Antibody Fv substitutions at a helical surface of plant DEK

The binder covers a mostly helical surface of DEK from flowering plants (Mesangiospermae), whose sequence here may represent a single domain. One part of this surface is rich in alanine and glutamate, while the other presents lysine and arginine beside a short loop.

Target sequence: MEAEAEAEAARKAEEGIEEKILGALRARVSDFKEQADSITLENVRRTLEKDLGMNAYALDAHKRFIKQSLEQV

Starting antibody Fv: VH: QVQLQQSGAELVKPGASVKISCKASGVTSNDFDMNWVKQRPGKGLEWIGQINLEDGDINYNGKFKGKATLTADKSSSTAYMQLSSLSSEDSAVYFCARDDPSSKFLMMAYWGQGTSVTVSS VL: DIQMTQTTSSLSASLGDRVTISCRASQDIGYYLNWYQQKPDGTVKLLIYYTTRLFSGVPSRFSGSGSGTDYSLTISNLEQEDIATYFCQQYPTILYTFGGGTKLEIK

Predicted structure:
């Protein structure tokens, strides 16, 4: 029904932003590895927001996904 | 199973400070966010801030900067909140609430029982 | 700051009823919305996260829906233990804000 349609829409929206985040991370992986001793997870989010053309702090809602994705790369 | 145990009720004088604790048990890692939430009598809920028990990362609601100070002791899995320069507006129940770090979504999955702070002369 | 409004502060219903509690954001919050239950004894539990996702151990009679600025919590087949105050909470950034709450009573 309507609730099931909204759950699917929310799932697709989350998948869409996750794909953008992963793409931006892959483009930056060498830069972040070179800065590993000095870079913070907050700095990573601020950088990805600029790369993606998003407002500052827009990726804070995805901080755990970004942290988990960085640990895998 | 995850449980949060908060320190007991506080009766304090205006201008004083109080430090309340929240001990997490049933956890296998300190890599989680502990949130603090204020509820005044007959009022809604206000988020104060959060601290990650593993790396010490802190985020404050700007309204509570200078009022609340968050700290943690990861060896005991305990979070602390100090409230300073207490006034009657600080009389409230204060909750700790931790996230679910297995989820990529942000939420307050587990809540402590609350700590009542009463500021009176 | 994003303002969260629950215009119904108190709601009375009968056992077995279907109840819907509304929550409105001052701007689009992109499904970043959670629902909490506070029992009369003060205990608080997470019900729904990310608009529609049921937290572990929560009865399936609870459901969430919405998008943009308009969100709702639905309780089907209302039970006595559902006497509580219900709060919505948003998080598009890490500055969380809550709705004012909707107190549900059973007549």
């Amino acid at each position: 029904m309507e609730a099931e349609a909204e759950a699917e829409a929310a799932r697709k929206a989350e998948e869409g932003i996750e794909e953008k985040i992963l793409g931006a991370l892959r483009a930056r992986v060498s830069d972040f590895k070179e800065q590993a001793d000095s870079i913070t997870l907050e700095n990573v989010r601020r950088t990805l927001e600029k790369d993606l053309g998003m407002n500052a702090y827009a990726l804070d809602a995805h901080k755990r996904f970004i942290k988990q994705s960085l640990e895998q790369v | 199973q995850v449980q949060l145990q908060q320190s007991g009720a506080e009766l304090v004088k205006p201008g004083a400070s109080v430090k309340i604790s929240c001990k997490a048990s049933g956890v296998t890692s300190n890599d989680f966010d502990m949130n603090w939430v204020k509820q005044r009598p007959g009022k809604g809920l206000e988020w104060i801030g959060q601290i990650n028990l593993e790396d010490g990362d802190i985020n404050y609601n700007g309204k509570f900067k200078g009022k609340a100070t968050l700290t943690a002791d990861k060896s005991s899995s305990t979070a602390y909140m100090q409230l300073s320069s207490l006034s009657s507006e600080d009389s409230a129940v204060y909750f700790c609430a931790r996230d679910d770090p297995s989820s990529k979504f942000l939420m307050m999955a587990y809540w402590g029982q609350g700590t009542s702070v009463t500021v009176s002369s | 700051d994003i303002q969260m409004t629950q215009t119904t502060s108190s709601l009375s219903a009968s056992l077995g009823d279907r109840v819907t509690i509304s929550c409105r954001a001052s701007q689009d919050i992109g499904y970043y919305l959670n629902w909490y239950q506070q029992k009369p004894d003060g205990t608080v539990k997470l019900l729904i996260y990310y608009t529609t996702r049921l937290f572990s151990g929560v009865p399936s009679r609870f459901s969430g829906s919405g998008s943009g600025t308009d969100y709702s919590l639905t309780i089907s087949n209302l039970e006595q233990e559902d006497i509580a105050t219900y709060f919505c909470q948003q998080y598009p950034t890490i500055l969380y804000t809550f709705g004012g709450g909707t107190k549900l009573e059973i007549k």

All structures are computed rather than measured, as is every judgment that binding rises, falls or stays level. Numbering is sequential along each chain, without an antibody scheme, and residues with no chain label belong to the target. Each mutant is built on and compared with the working design, the best one so far.

At the start, heavy-chain aspartates form salt bridges with K63, R64 and K67. Light-chain tyrosines lie against A9, A10 and A13, and against the loop residues A61 and H62.

The first mutant has D to Q at heavy-chain position 99, in CDR-H3, where the aspartate forms a salt bridge with R64. The substitution is predicted to destabilize the complex greatly. No reliable pose emerges. Glutamine cannot preserve the charge pairing, which may matter in these surroundings.

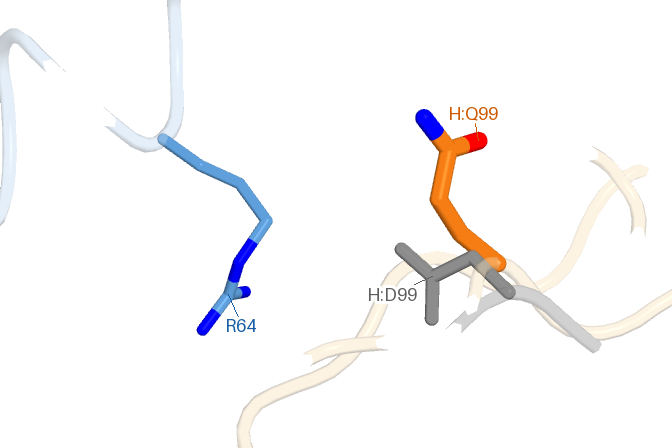
D to Q at heavy-chain position 99, with the old side chain gray, the new one orange and target R64 blue. These views use one predicted model apiece and draw its polar contacts as dashes; only those that persist from model to model count as bonds in the text.

The next mutant combines D to T at heavy-chain position 99 with P to V at heavy-chain position 101. The aspartate pairs with R64, while the proline only grazes R64 and Q68. The expected effect on affinity is strongly detrimental. The binder's placement becomes uncertain, and either the lost charge or a looser CDR-H3 could contribute.

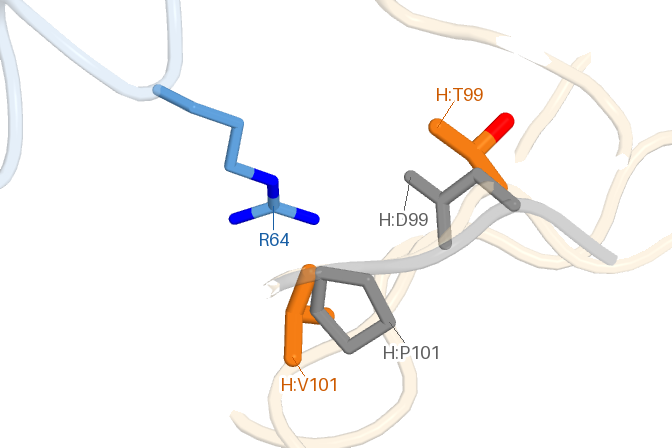
D to T at heavy-chain position 99 and P to V at heavy-chain position 101, with target R64.

D to T at heavy-chain position 100 comes together with T to V at light-chain position 93, in CDR-L3. The aspartate has marginal contact with R64, and the threonine rests against Y57. With both introduced, predicted binding declines sharply. There is no dependable pose to interpret, and neither substitution can be blamed alone.

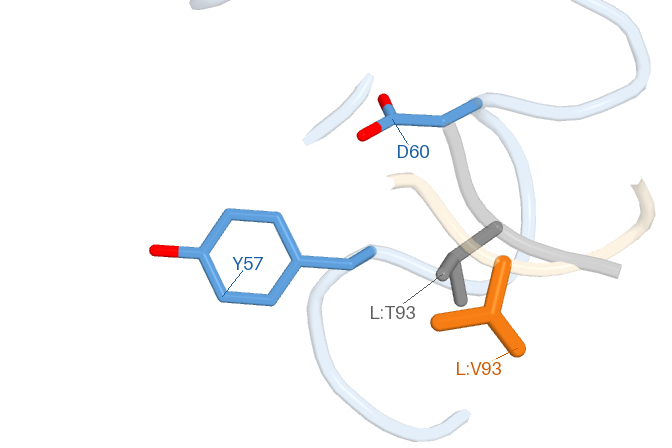
T to V at light-chain position 93, with the mutant laid onto the earlier pose beside target Y57 and D60.

Y to E at light-chain position 31 replaces a CDR-L1 ring that covers A9, A10 and A13. This destabilizes the modelled complex. The glutamate finds no lasting contact, and packing on E14, E18 and H62 is lost elsewhere, despite new contacts with L41 and D60. The alanine patch probably suits a broad ring better than a charged group that prefers water.

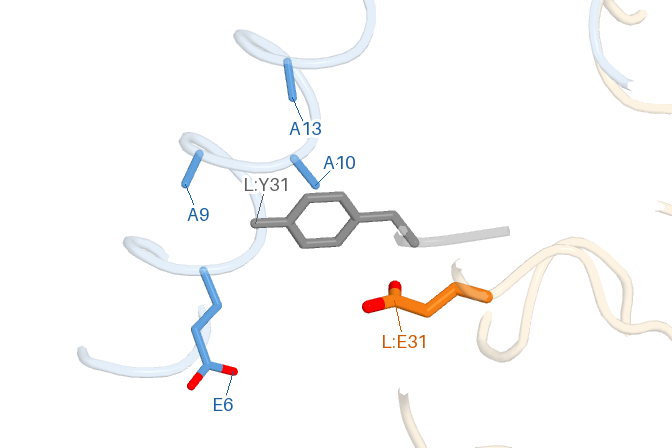
Y to E at light-chain position 31, with target E6, A9, A10 and A13.

I to L at light-chain position 94 alters a CDR-L3 side chain lying against D60 and K63. The predicted effect on affinity is beneficial, and this mutant becomes the working design. Leucine keeps both contacts, while heavy-chain L106 gains packing on R64 and light-chain T93 loses it on Y57. Moving the branch point may let the same nonpolar bulk fit more comfortably.

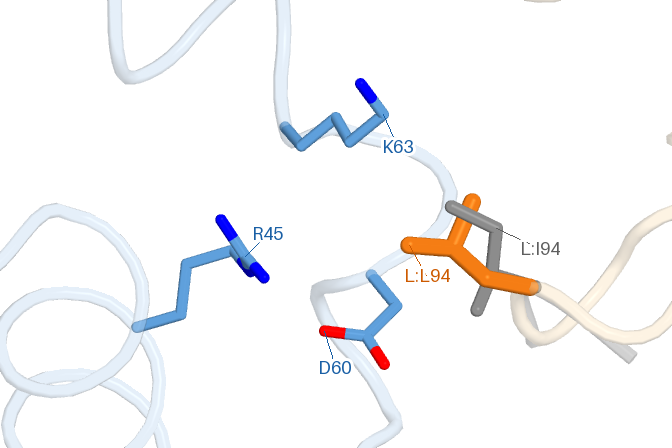
I to L at light-chain position 94, with target R45, D60 and K63.

D to Q at heavy-chain position 99 now appears with P to V at light-chain position 92. The aspartate packs and forms a salt bridge with R64, while the proline skims Y57 and A61. Computed binding improves, and both substitutions are carried forward. The glutamine only brushes R64, and the valine lightly touches Y57, D60 and A61. However, R64 gains a salt bridge with heavy-chain D31 and backbone hydrogen bonds with heavy-chain D31 and P101. It loses its bond with heavy-chain S103, and heavy-chain K104 stops packing on E14.

These new partners for R64 may compensate for the missing aspartate. The mutant differs from the earlier glutamine mutant at both light-chain positions 92 and 94, so the reversal cannot be credited to valine alone.

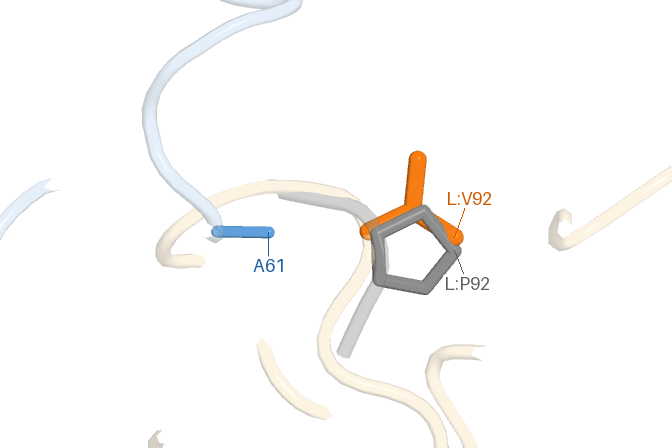
P to V at light-chain position 92, with target A61.

Y to W at light-chain position 96 enlarges a CDR-L3 residue with no stable target contact. The substitution is predicted to destabilize the complex severely. Tryptophan makes no stable contact either, so the contacts do not explain the result. The larger ring might disturb packing between the antibody chains.

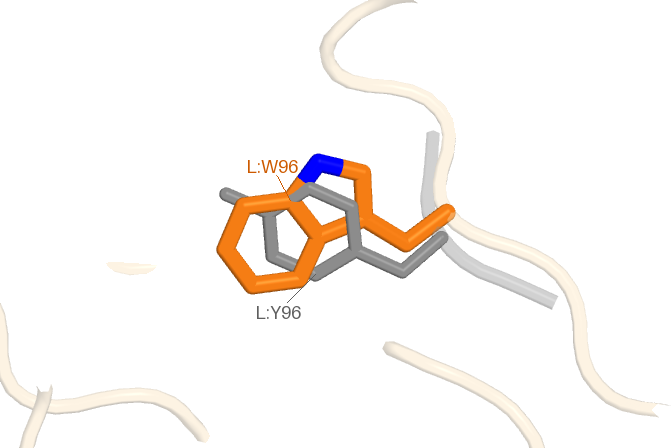
Y to W at light-chain position 96, with no target residue near enough to draw.

L to Q at light-chain position 94 replaces the leucine that packs against D60 and K63 and now has a backbone hydrogen bond to D60. The expected effect on affinity is highly detrimental. The mutant cannot be placed with confidence. Taken with the isoleucine and leucine results, this suggests a site that needs nonpolar packing despite its charged neighbours.

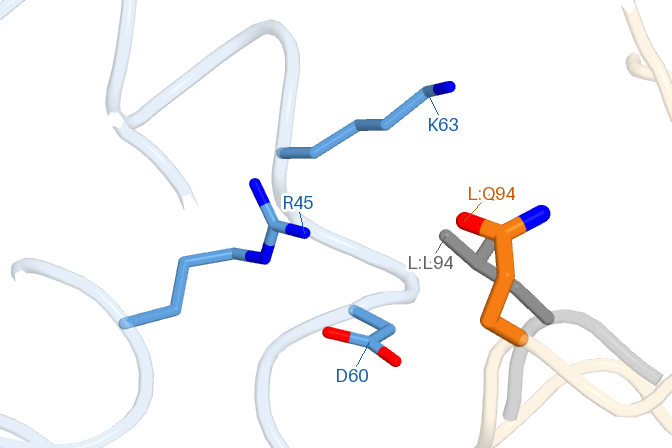
L to Q at light-chain position 94, with target R45, D60 and K63.

D to G at heavy-chain position 57 removes a CDR-H2 side chain that just reaches K63. Predicted binding holds about steady, and the working design keeps its aspartate. Glycine has no persistent contact, suggesting that the original one contributes little.

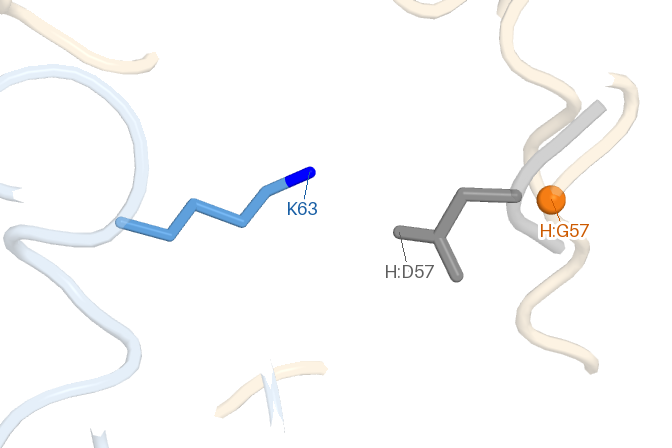
D to G at heavy-chain position 57, with target K63.

T to S at light-chain position 93 trims a threonine that again rests on Y57 in the working design. This leaves the stability of the modelled complex essentially unchanged and is not retained. Serine merely grazes D60, so the packing on Y57 appears dispensable.

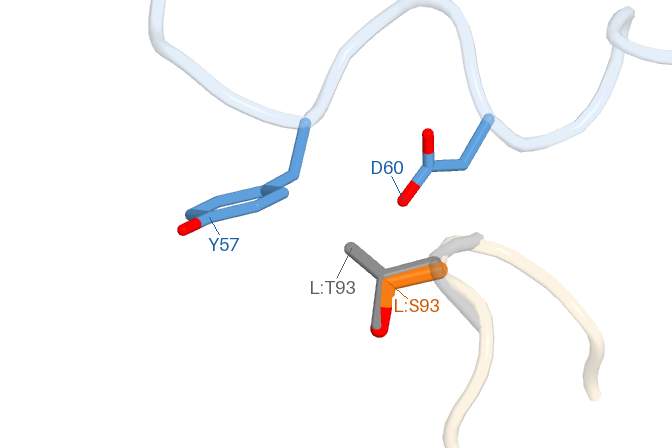
T to S at light-chain position 93, with target Y57 and D60.

D to W at heavy-chain position 31, in CDR-H1, is paired with Y to M at light-chain position 91, in CDR-L3. The aspartate forms salt bridges with R64 and K67 near the like-charged E71, and the tyrosine sits against A61. The predicted effect on affinity is strongly detrimental. Tryptophan lies on K67 and E71, methionine hardly reaches A61, and heavy-chain K104 loses its hold on E18. The new packing and rearranged backbone hydrogen bonds apparently do not repay these losses, though each substitution's share is unknown.

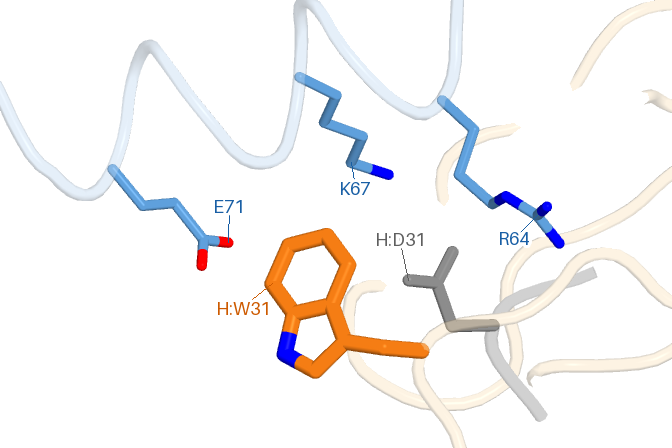
D to W at heavy-chain position 31, with target R64, K67 and E71.

N to S at heavy-chain position 59 shortens a CDR-H2 residue in glancing contact with K63. Computed binding stays about level, and the substitution is not adopted. Serine makes no sustained contact, consistent with a peripheral position.

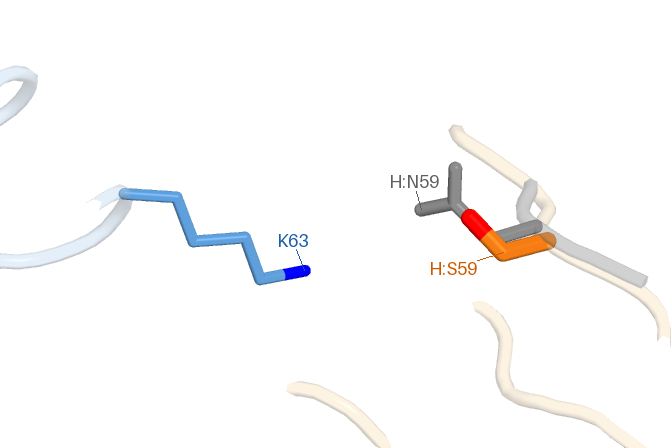
N to S at heavy-chain position 59, with target K63.

D to E at heavy-chain position 31 accompanies D to N at heavy-chain position 33. The first aspartate pairs with R64 and K67, the second with K63. Together the substitutions are predicted to destabilize the complex greatly, and no trustworthy pose results. One lengthens an acid and the other neutralizes one, so altered reach, lost charge or both could be responsible.

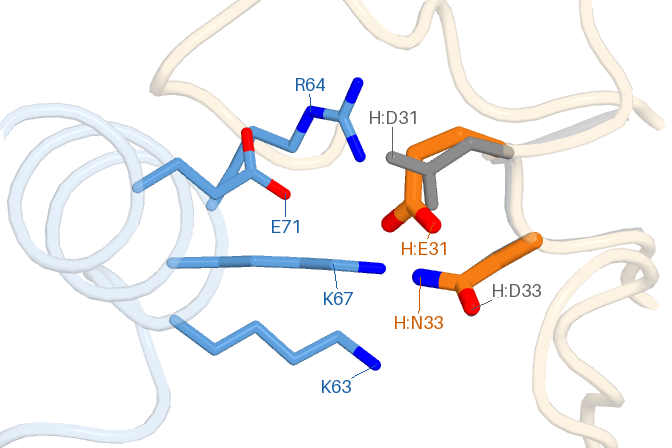
D to E at heavy-chain position 31 and D to N at heavy-chain position 33, laid onto the earlier pose with target K63, R64, K67 and E71.

Y to F at light-chain position 32 changes a CDR-L1 tyrosine that packs against A61 and H62 and hydrogen bonds to H62. The expected effect on affinity is very detrimental. Phenylalanine preserves the packing but lacks the hydrogen bond, which points to the hydroxyl as the important feature.

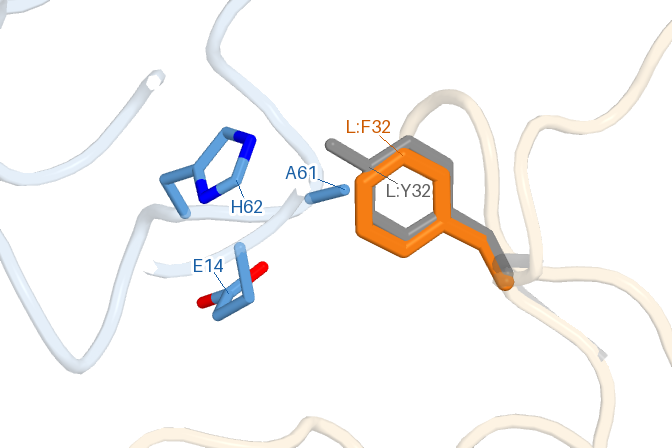
Y to F at light-chain position 32, with target E14, A61 and H62.

D to R at heavy-chain position 31 is combined with Q to W at heavy-chain position 99. The aspartate engages R64 and K67, while the glutamine lightly touches R64. Predicted binding declines steeply. The pose shifts, neither new residue keeps a target contact, and heavy-chain D33 loses its salt bridge with K63. Charge repulsion from arginine and crowding from tryptophan are both plausible causes.

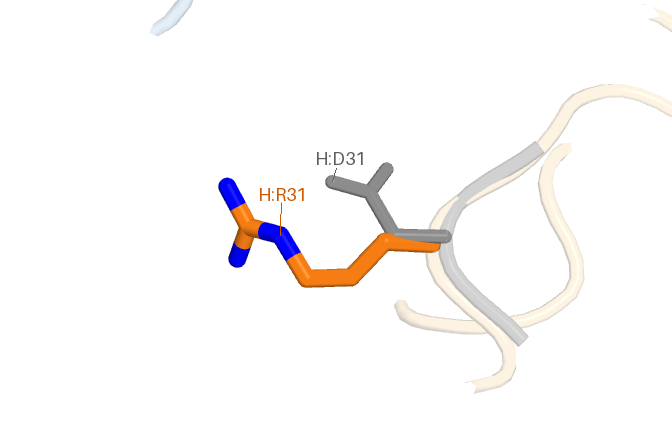
D to R at heavy-chain position 31, with the old binder laid onto the new pose and no target residue close enough to draw.

D to G at heavy-chain position 31 changes that same partner of R64 and K67 on its own. This greatly destabilizes the modelled complex, and the pose is left uncertain. As a single substitution, it gives the clearest evidence that this aspartate matters, probably through its salt bridges, although glycine may also loosen the loop.

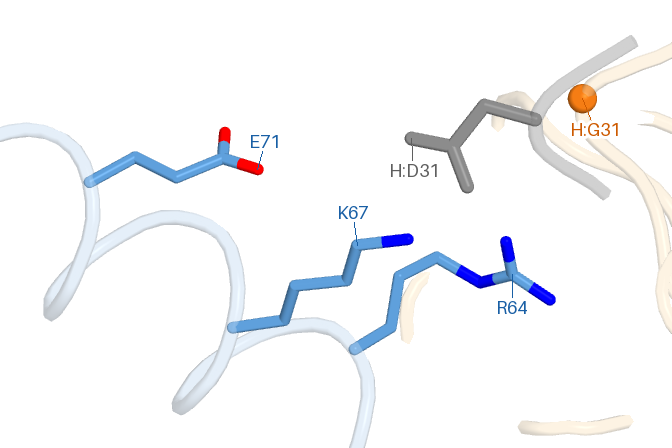
D to G at heavy-chain position 31, with target R64, K67 and E71.

F to Y at light-chain position 55 adds a hydroxyl to a CDR-L2 residue without regular target contact. The predicted effect on affinity is beneficial, and the substitution joins the working design. Tyrosine also has no regular contact, while R64 regains its backbone hydrogen bond with heavy-chain S103 and loses its salt bridge with heavy-chain D31. No direct contact explains the gain, which may come from a change in loop positioning.

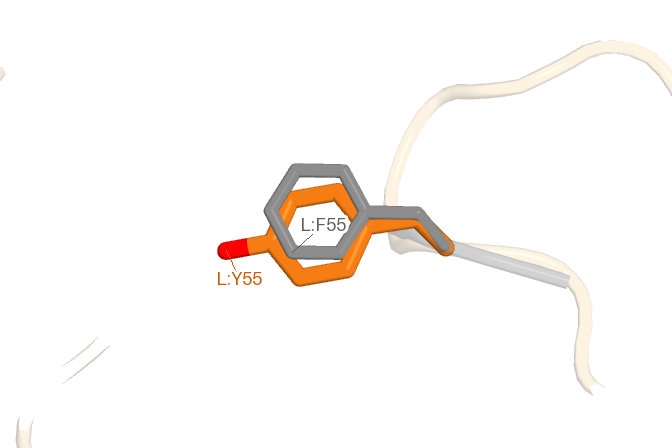
F to Y at light-chain position 55, with no target residue near enough to draw.

L to Y at heavy-chain position 106 replaces a CDR-H3 leucine nestled against A61, K63 and R64. Computed binding declines sharply. Tyrosine retains only the packing on K63. Elsewhere, R64 loses contacts with heavy-chain Q99 and S103, and E14 loses a salt bridge with heavy-chain K104, although other bonds form to R64 and Q68. The ring is probably too bulky for the space that leucine fills.

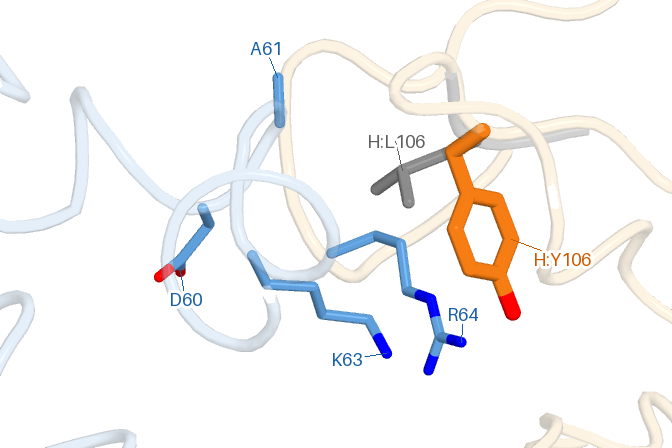
L to Y at heavy-chain position 106, with target D60, A61, K63 and R64.

The best design overall carries D to Q at heavy-chain position 99, F to Y at light-chain position 55, P to V at light-chain position 92 and I to L at light-chain position 94. It is predicted to bind far better than the starting design, and its interface is modelled with confidence.

Final sequence: VH: QVQLQQSGAELVKPGASVKISCKASGVTSNDFDMNWVKQRPGKGLEWIGQINLEDGDINYNGKFKGKATLTADKSSSTAYMQLSSLSSEDSAVYFCARQDPSSKFLMMAYWGQGTSVTVSS VL: DIQMTQTTSSLSASLGDRVTISCRASQDIGYYLNWYQQKPDGTVKLLIYYTTRLYSGVPSRFSGSGSGTDYSLTISNLEQEDIATYFCQQYVTLLYTFGGGTKLEIK

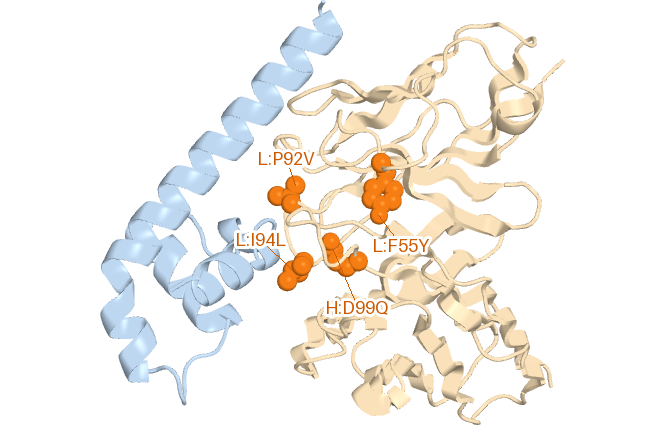
The whole final complex, with the target pale blue, the binder pale orange and side chains that differ from the start as orange spheres.

The predictions favor acidic side chains facing the target's lysines: heavy-chain D31 and D55 pair with K67, and heavy-chain D33 with K63. Of these, only heavy-chain D31 is tested alone. R64 can be held by backbone hydrogen bonds and packing from CDR-H3, but glutamine at heavy-chain position 99 is favored only alongside the CDR-L3 substitutions. On the acidic helix, heavy-chain K104 pairs with E14 and E18, and light-chain R53 and Y50 engage E14, though none of these three is varied.

The predictions also favor leucine at light-chain position 94 and heavy-chain position 106, a ring over the alanine patch at light-chain position 31, and a tyrosine at light-chain position 32 to bond with H62. Away from direct contact, tyrosine is preferred at light-chain positions 55 and 96. Heavy-chain positions 57 and 59 and light-chain position 93 tolerate smaller residues. The changes to avoid are removing the acid at heavy-chain position 31, placing an acid on the alanine patch, dropping the hydroxyl that meets H62, making light-chain position 94 polar, and adding bulk at heavy-chain position 106 or light-chain position 96.